User: The target is the sulfurtransferase complex subunit TusB from Gammaproteobacteria.

Target sequence: MSSLHTISKSWHQVSWLYELLAFASEGDAVLLLGDAVQCVDSPITLASFVAKCKVQGIAVYVLQSDMQVRGVGEPISGINRIDDTGFVDLVVEHQQQVAW

Starting nanobody, numbered sequentially: QVQLVESGGGLVQAGGSLRLSCAVSGRISIAHTVGWFRQAPGKEREFVAGINWRTGKTYVADSAKGRFTISRDNAKNSVYLQMDSLKPEDTALYYCAAATNYVSSGYASPEEYDYWGQGTQVTVSS

The two are predicted to dock like this:
Amino acid sequence: MSSLHTISKSWHQVSWLYELLAFASEGDAVLLLGDAVQCVDSPITLASFVAKCKVQGIAVYVLQSDMQVRGVGEPISGINRIDDTGFVDLVVEHQQQVAW
Amino acid sequence: QVQLVESGGGLVQAGGSLRLSCAVSGRISIAHTVGWFRQAPGKEREFVAGINWRTGKTYVADSAKGRFTISRDNAKNSVYLQMDSLKPEDTALYYCAAATNYVSSGYASPEEYDYWGQGTQVTVSS
Repeated sequence: MSSLHTISKSWHQVSWLYELLAFASEGDAVLLLGDAVQCVDSPITLASFVAKCKVQGIAVYVLQSDMQVRGVGEPISGINRIDDTGFVDLVVEHQQQVAW
Repeated sequence: QVQLVESGGGLVQAGGSLRLSCAVSGRISIAHTVGWFRQAPGKEREFVAGINWRTGKTYVADSAKGRFTISRDNAKNSVYLQMDSLKPEDTALYYCAAATNYVSSGYASPEEYDYWGQGTQVTVSS
């Protein structure tokens, strides 16, 4: 019914963010983890993507443990921090996972 | 943009039962958890029970365990609170609420819920 979209690579390859939006449906979630967390505190970098996800009804999350390891600051508005338990719960809650 | 409408409240004698209903409409696909809260006069709003909209996992406050059961009907986009063995202490205004993000351990915190109904009164007489 819904998909969890995971982004683990540095997203300086911005074109596949737009491909994600084309494939995503209302009720899907996006999870930023690994190296993809490095810019979550930068509005210039992610504010437009987050705004489009909000319009489309797509929740955006970032894995707290990956942020902490990399020294990343507070996520911008619209990106929800989750812990490792939250990650496992999101995997269970979605019928399908799509890695980007 | 999620709307919640409660019904089923009323006056009941102690030991009796009531079933509350919460009709969920609008952008229901963004709802993550739907919960019931209650507020007695002069008290803060307290969590009663909640249900994960996607998985059906339920959460029940200690004060309600064994007496209240939460369930959902996806065909009607509704959540139900079955309240059995009612006590005068259960008298309160009961609210339905929806969270649109993951609420793990925060499921009992009203701050985690983005949309609220207007409430339905439950009164339990001695």

Model: All structures and binding changes here are computed, reflecting how a model rates each variant's interface rather than any measurement.

User: The first round mutates the nanobody with S29R/H32R/Y102F. In CDR1, S29 hydrogen-bonds to TusB's E26 and H32 to its E93. In CDR3, Y102 lies against Y61, G86, D89 and L90. What happens?

Model: The modelled interface improves, making this the template, the design that further mutations build on. The nanobody shifts: R29 hydrogen-bonds to the target backbone at M1 and E26, and R32 does so at G27 and D28 while forming a salt bridge with E93. F102 only grazes Y61. Long, positive side chains probably suit this acidic surface, though no mutation is isolated.

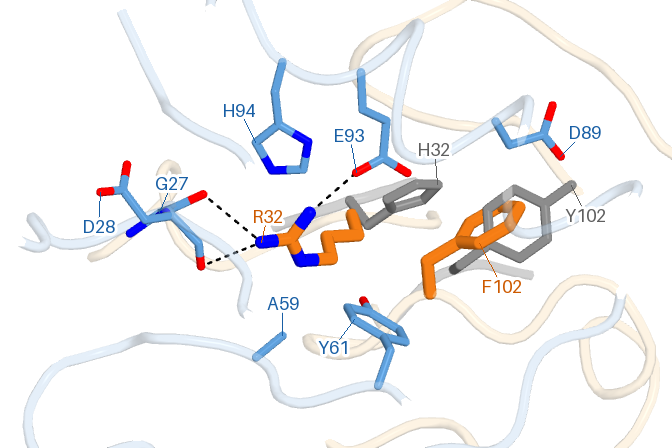
Y102F and H32R near TusB's G27, D28, Y61 and E93, with old side chains gray, new ones orange and target residues blue. Only one of the repeated predictions is pictured each time, with dashes for its possible hydrogen bonds; the text follows the consensus of the predictions, so the two can differ.

User: What about R54A/K57N/S104H? In CDR2, R54 and K57 form salt bridges with TusB's E93 and D89, while CDR3's S104 skims G86 and D89.

Model: This is expected to reduce affinity sharply, and the model cannot place the nanobody reliably. Removing positive charges that face an acidic helix is a plausible cause, though H104 may contribute.

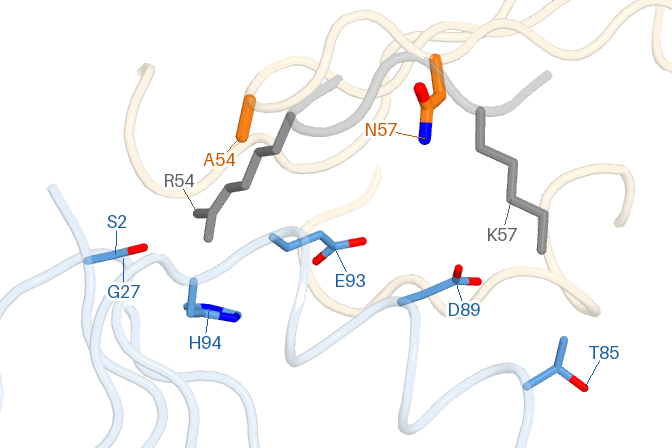
R54A and K57N with the target's G27, D89, E93 and H94.

User: Next is R32K/K57R/F102L. R32 holds TusB's E93 and the G27 and D28 backbone, K57 pairs with D89, and F102 brushes Y61.

Model: It scores below the template, with no dependable binding geometry. The charges are preserved, so shape may matter too: lysine, for instance, cannot reproduce arginine's spread of hydrogen bonds.

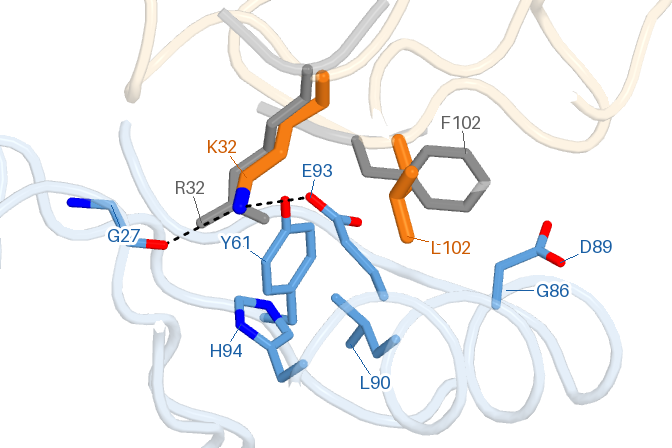
R32K and F102L with the target's G27, Y61, D89 and E93.

User: And T55I alone? This CDR2 threonine rests on TusB's V92 and E93.

Model: That is expected to enhance affinity, and it becomes the template. I55 keeps those contacts and extends to D89. The larger, nonpolar side chain likely covers the helix better, meeting V92 and the carbon portions of the acidic residues.

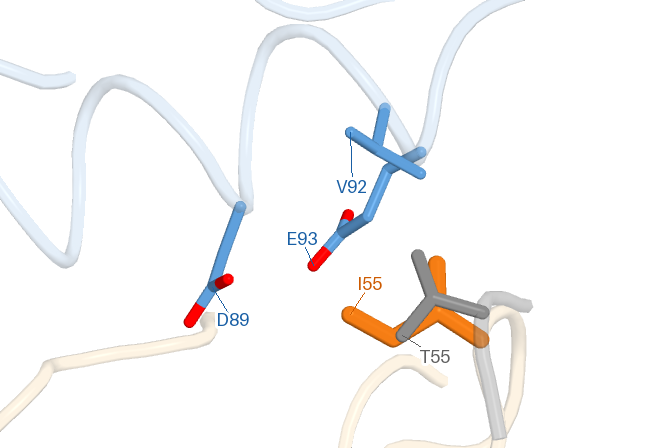
T55I beside the target's D89, V92 and E93.

User: How does I55T/V103Y fare? I55 covers TusB's D89, V92 and E93, while CDR3's V103 has no lasting contact.

Model: It is a poorer predicted binder. T55 no longer reaches D89, the nanobody's R54 loses its salt bridge to E93, and Y103 only glances off N80. The tyrosine apparently cannot make up for giving back the isoleucine.

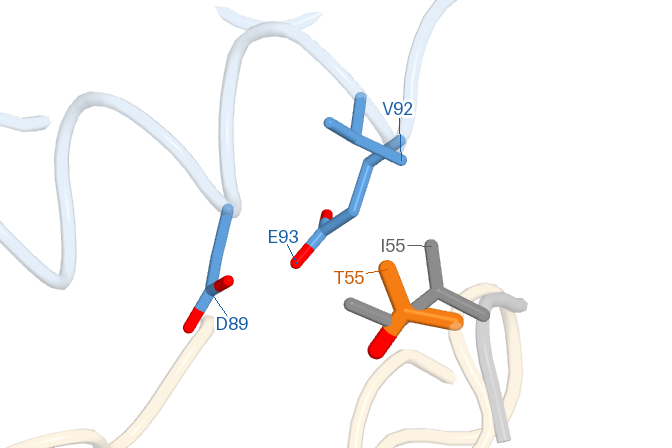
I55T with the target's D89, V92 and E93.

User: Then R27H/I55R. CDR1's R27 forms a salt bridge with TusB's E26, and I55 sits on the helix around V92.

Model: The modelled interface deteriorates badly, leaving the nanobody's position uncertain. Mostly neutral histidine would weaken the pairing with E26, and arginine may fit poorly against V92 despite the nearby acids. Either could be responsible.

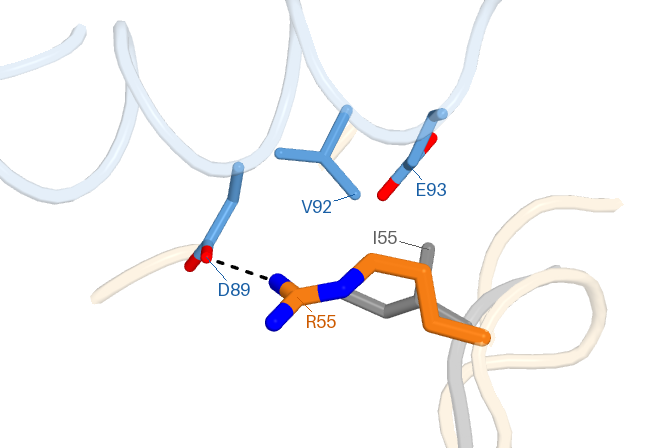
I55R with the target's D89, V92 and E93.

User: What does N101G do? This CDR3 asparagine lies against TusB's N80 and hydrogen-bonds to it.

Model: It is expected to hurt. G101 makes only faint contact with Y61 and N80. The nanobody's F102 gains a backbone hydrogen bond to N80, but its R32 loses those to G27, D28 and H94. In this template, the loss of asparagine seems to unsettle CDR1 as well.

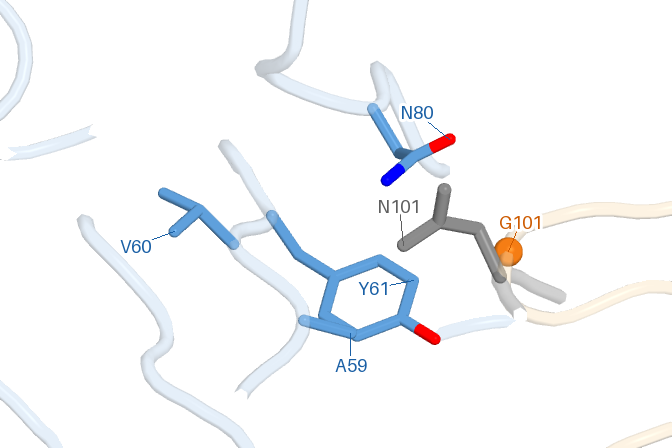
N101G near the target's A59, Y61 and N80.

User: Now R27T/R29L/N101I. R27 pairs with TusB's E26, R29 bonds to the M1 backbone, and N101 bonds to N80.

Model: The variant scores far below the template and has no convincing docked arrangement. Threonine cannot form the salt bridge, and leucine and isoleucine side chains cannot hydrogen-bond, so the combined loss of polar contacts is a likely explanation.

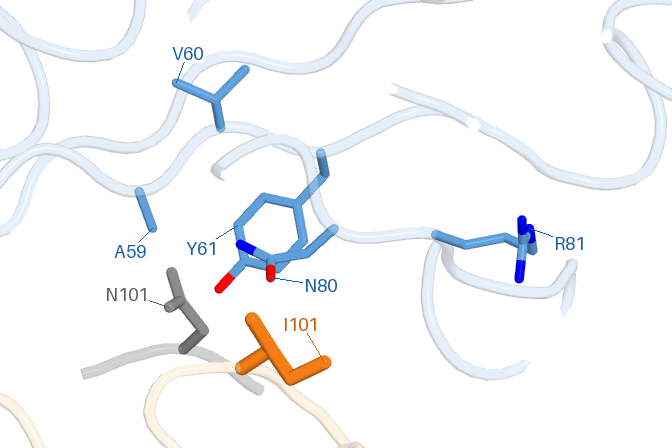
N101I near the target's Y61, N80 and R81.

User: And I30V/I55T/S104D? CDR1's I30 nestles against TusB's E26 and G57, I55 spans D89 to E93, and S104 now hydrogen-bonds to D83.

Model: Predicted affinity falls. V30 retains the isoleucine's partners, but T55 again loses D89, and D104 puts a negative charge close to that same aspartate. Reduced packing and repulsion could both contribute.

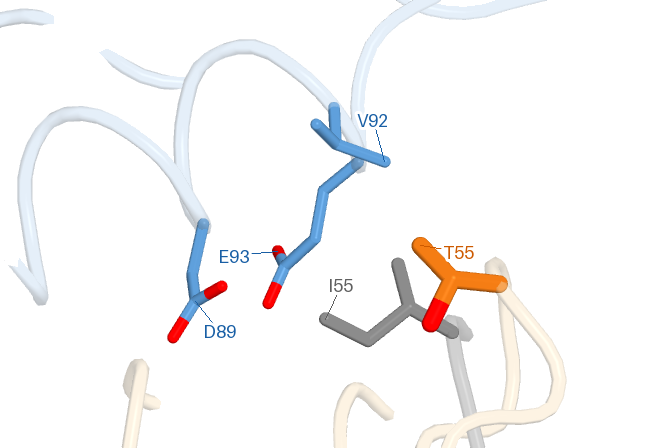
I55T alongside the target's D89, V92 and E93.

User: What of A31I/R54K/T100D? A31 has no persistent contact, R54 engages TusB's G27, E93 and H94, and T100 lightly meets A59.

Model: It scores about level with the template, which stays. I31 finds no steady partner, the nanobody's K54 keeps only packing against E93, and R29 lets go of M1. D100 forms a salt bridge with the target's own K54, perhaps offsetting those losses.

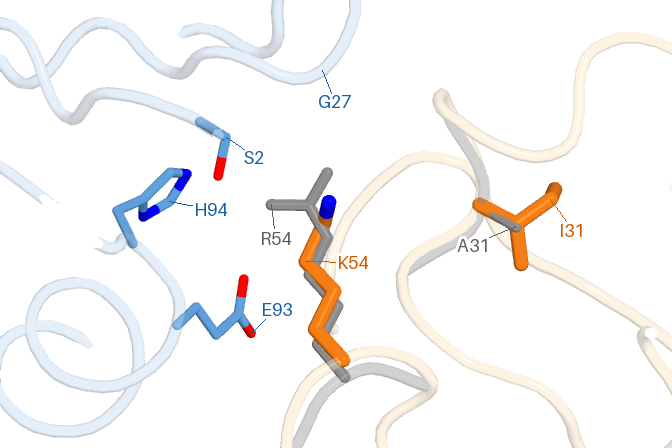
R54K and A31I with the target's S2, G27, E93 and H94.

User: Next comes I55P/S104N. I55 lies across TusB's D89, V92 and E93, and S104 bonds to D83.

Model: This is a much poorer predicted binder, with no trustworthy placement. Proline restricts the backbone and could distort CDR2, although an effect of N104 cannot be excluded.

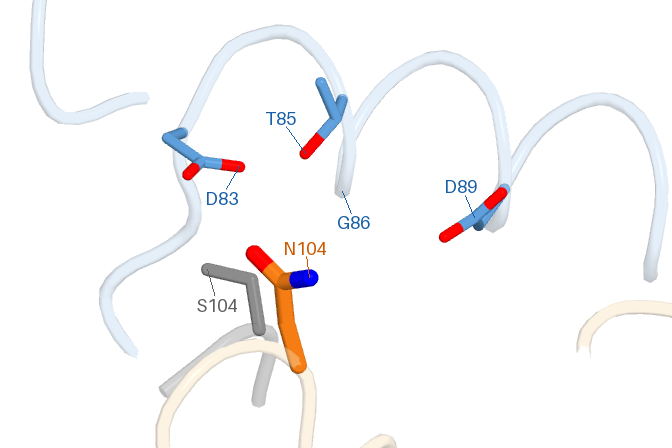
S104N near the target's D83, T85, G86 and D89.

User: How about T33I/A99G/V103T? None of these, in CDR1 or CDR3, touches the target consistently.

Model: Together they are expected to help, and all enter the template. T103 settles against TusB's N80, while I33 and G99 still have no regular contact. The nanobody loses R54's salt bridge to E93 and N101's hydrogen bond to N80, so the contacts do not readily explain the gain.

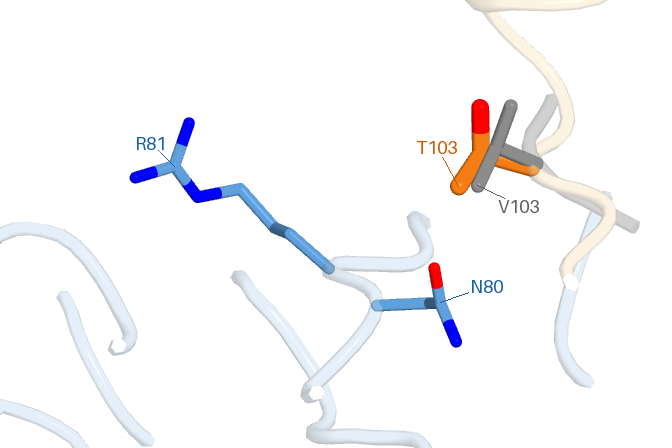
V103T beside the target's N80 and R81.

User: Then N101G/E112D. N101 now only rests on TusB's N80, and CDR3's E112 just brushes it.

Model: The pair scores above the template and replaces it. G101 skims Y61 and N80, and D112 has no stable contact. The nanobody's R54 regains its E93 salt bridge, K57 leans on D89, and F102 reaches I82 while losing a backbone hydrogen bond to Y61. N101G alone was unfavorable earlier. Glycine may cost less now that the asparagine's hydrogen bond is already gone, or D112 may make the difference.

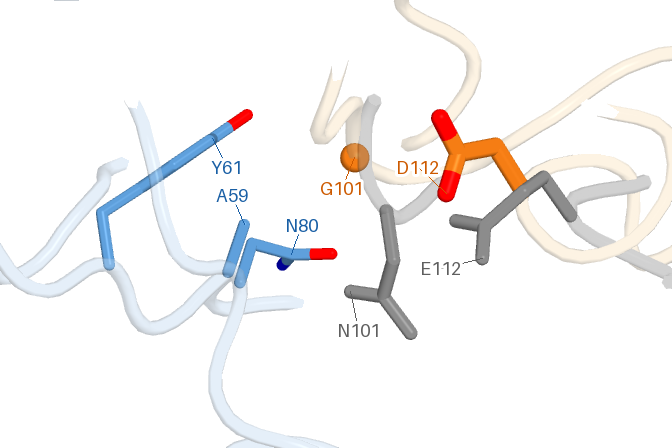
N101G and E112D with the target's A59, Y61 and N80.

User: What if R29S restores the original serine? R29 currently hydrogen-bonds to the backbone of TusB's E26.

Model: That is expected to reduce affinity. S29 touches and hydrogen-bonds to E26, and the nanobody's R27 also leans on it. Since contact persists, arginine's advantage may lie in its positive charge near this acidic loop.

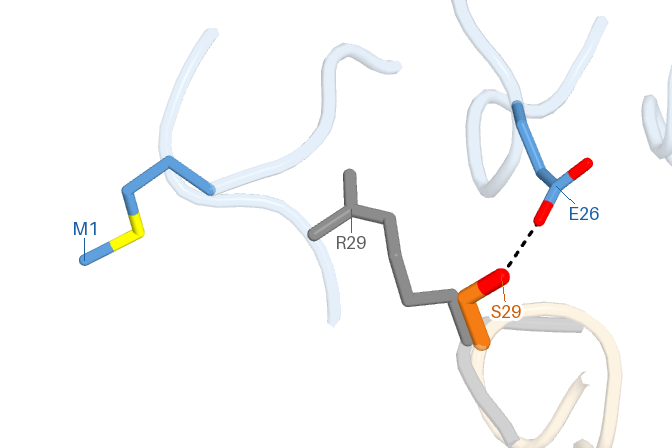
R29S near the target's M1 and E26.

User: And R32Q/R54Y/F102W? Both arginines bind TusB's E93 and G27 backbone, while F102 lies against Y61, I82, G86 and D89.

Model: Predicted binding drops steeply, and no reliable complex emerges. Neither glutamine nor tyrosine offers E93 a positive charge, and tryptophan may be too bulky for the phenylalanine's site. Their effects cannot be separated.

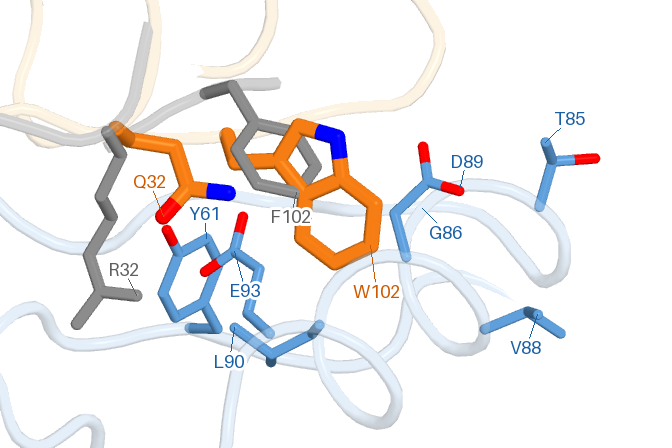
F102W and R32Q laid onto the template's pose, with the target's Y61, G86, D89 and E93.

User: What about R32H/I55T? R32 contacts TusB's G27, D28, A59, E93 and H94, and I55 covers D89, V92 and E93.

Model: The modelled interface deteriorates greatly. H32 hydrogen-bonds to Y61 and E93 but lacks the salt bridge and backbone bonds, and T55 touches only E93. The nanobody's R54 also loses its salt bridge, and K57 and F102 stop pressing on D89, despite a new backbone bond between S104 and TusB's R81. Both reversions probably loosen the hold on the acidic helix.

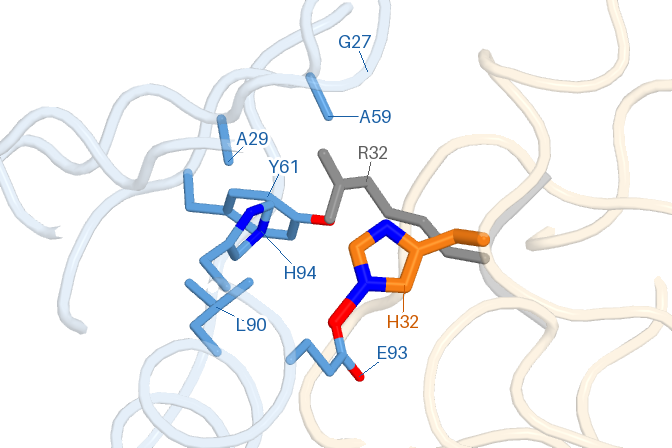
R32H with the target's G27, A59, Y61, E93 and H94.

User: Which design is best overall, and what does TusB want from a binder?

Model: The template reached with N101G/E112D, which carries S29R/H32R/T33I/T55I/A99G/N101G/Y102F/V103T/E112D. It scores far above the start, with a confidently predicted interface.

Final sequence: QVQLVESGGGLVQAGGSLRLSCAVSGRIRIARIVGWFRQAPGKEREFVAGINWRIGKTYVADSAKGRFTISRDNAKNSVYLQMDSLKPEDTALYYCAAGTGFTSSGYASPEDYDYWGQGTQVTVSS

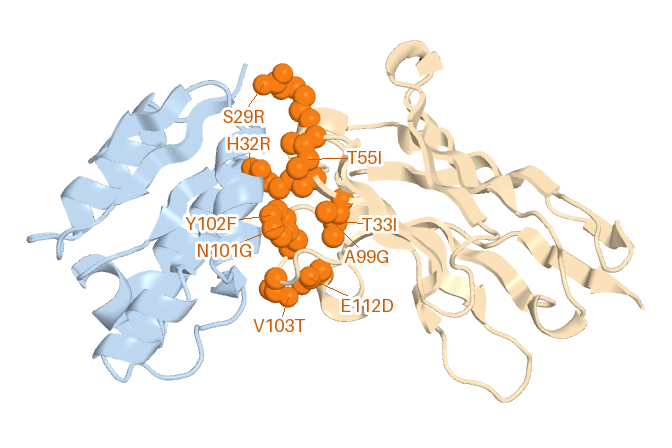
The final complex, with TusB pale blue, the nanobody pale orange and side chains that differ from the start as orange spheres.

The predictions favor positive side chains facing TusB's acids: the nanobody's R27 and R29 at E26, R32 and R54 at E93, and K57 at D89. Arginine seems especially suited to position 32, where it also bonds to the target's G27 and D28 backbone, whereas lysine at 54 is tolerated in one combination.

They also favor nonpolar packing, with I55 across the target's helix at V92, I30 against E26 and G57, and F102 against Y61, I82 and G86. Only R29 and I55 are supported by single mutations among these residues. Near TusB's N80, the best design uses small side chains, G101 and T103, though the glycine's value depends on its context.

The predictions argue against stripping the positive charges, placing an acid near TusB's D89, or replacing the nanobody's I55 with threonine, arginine or proline, with the caveat that most of these changes come bundled with others.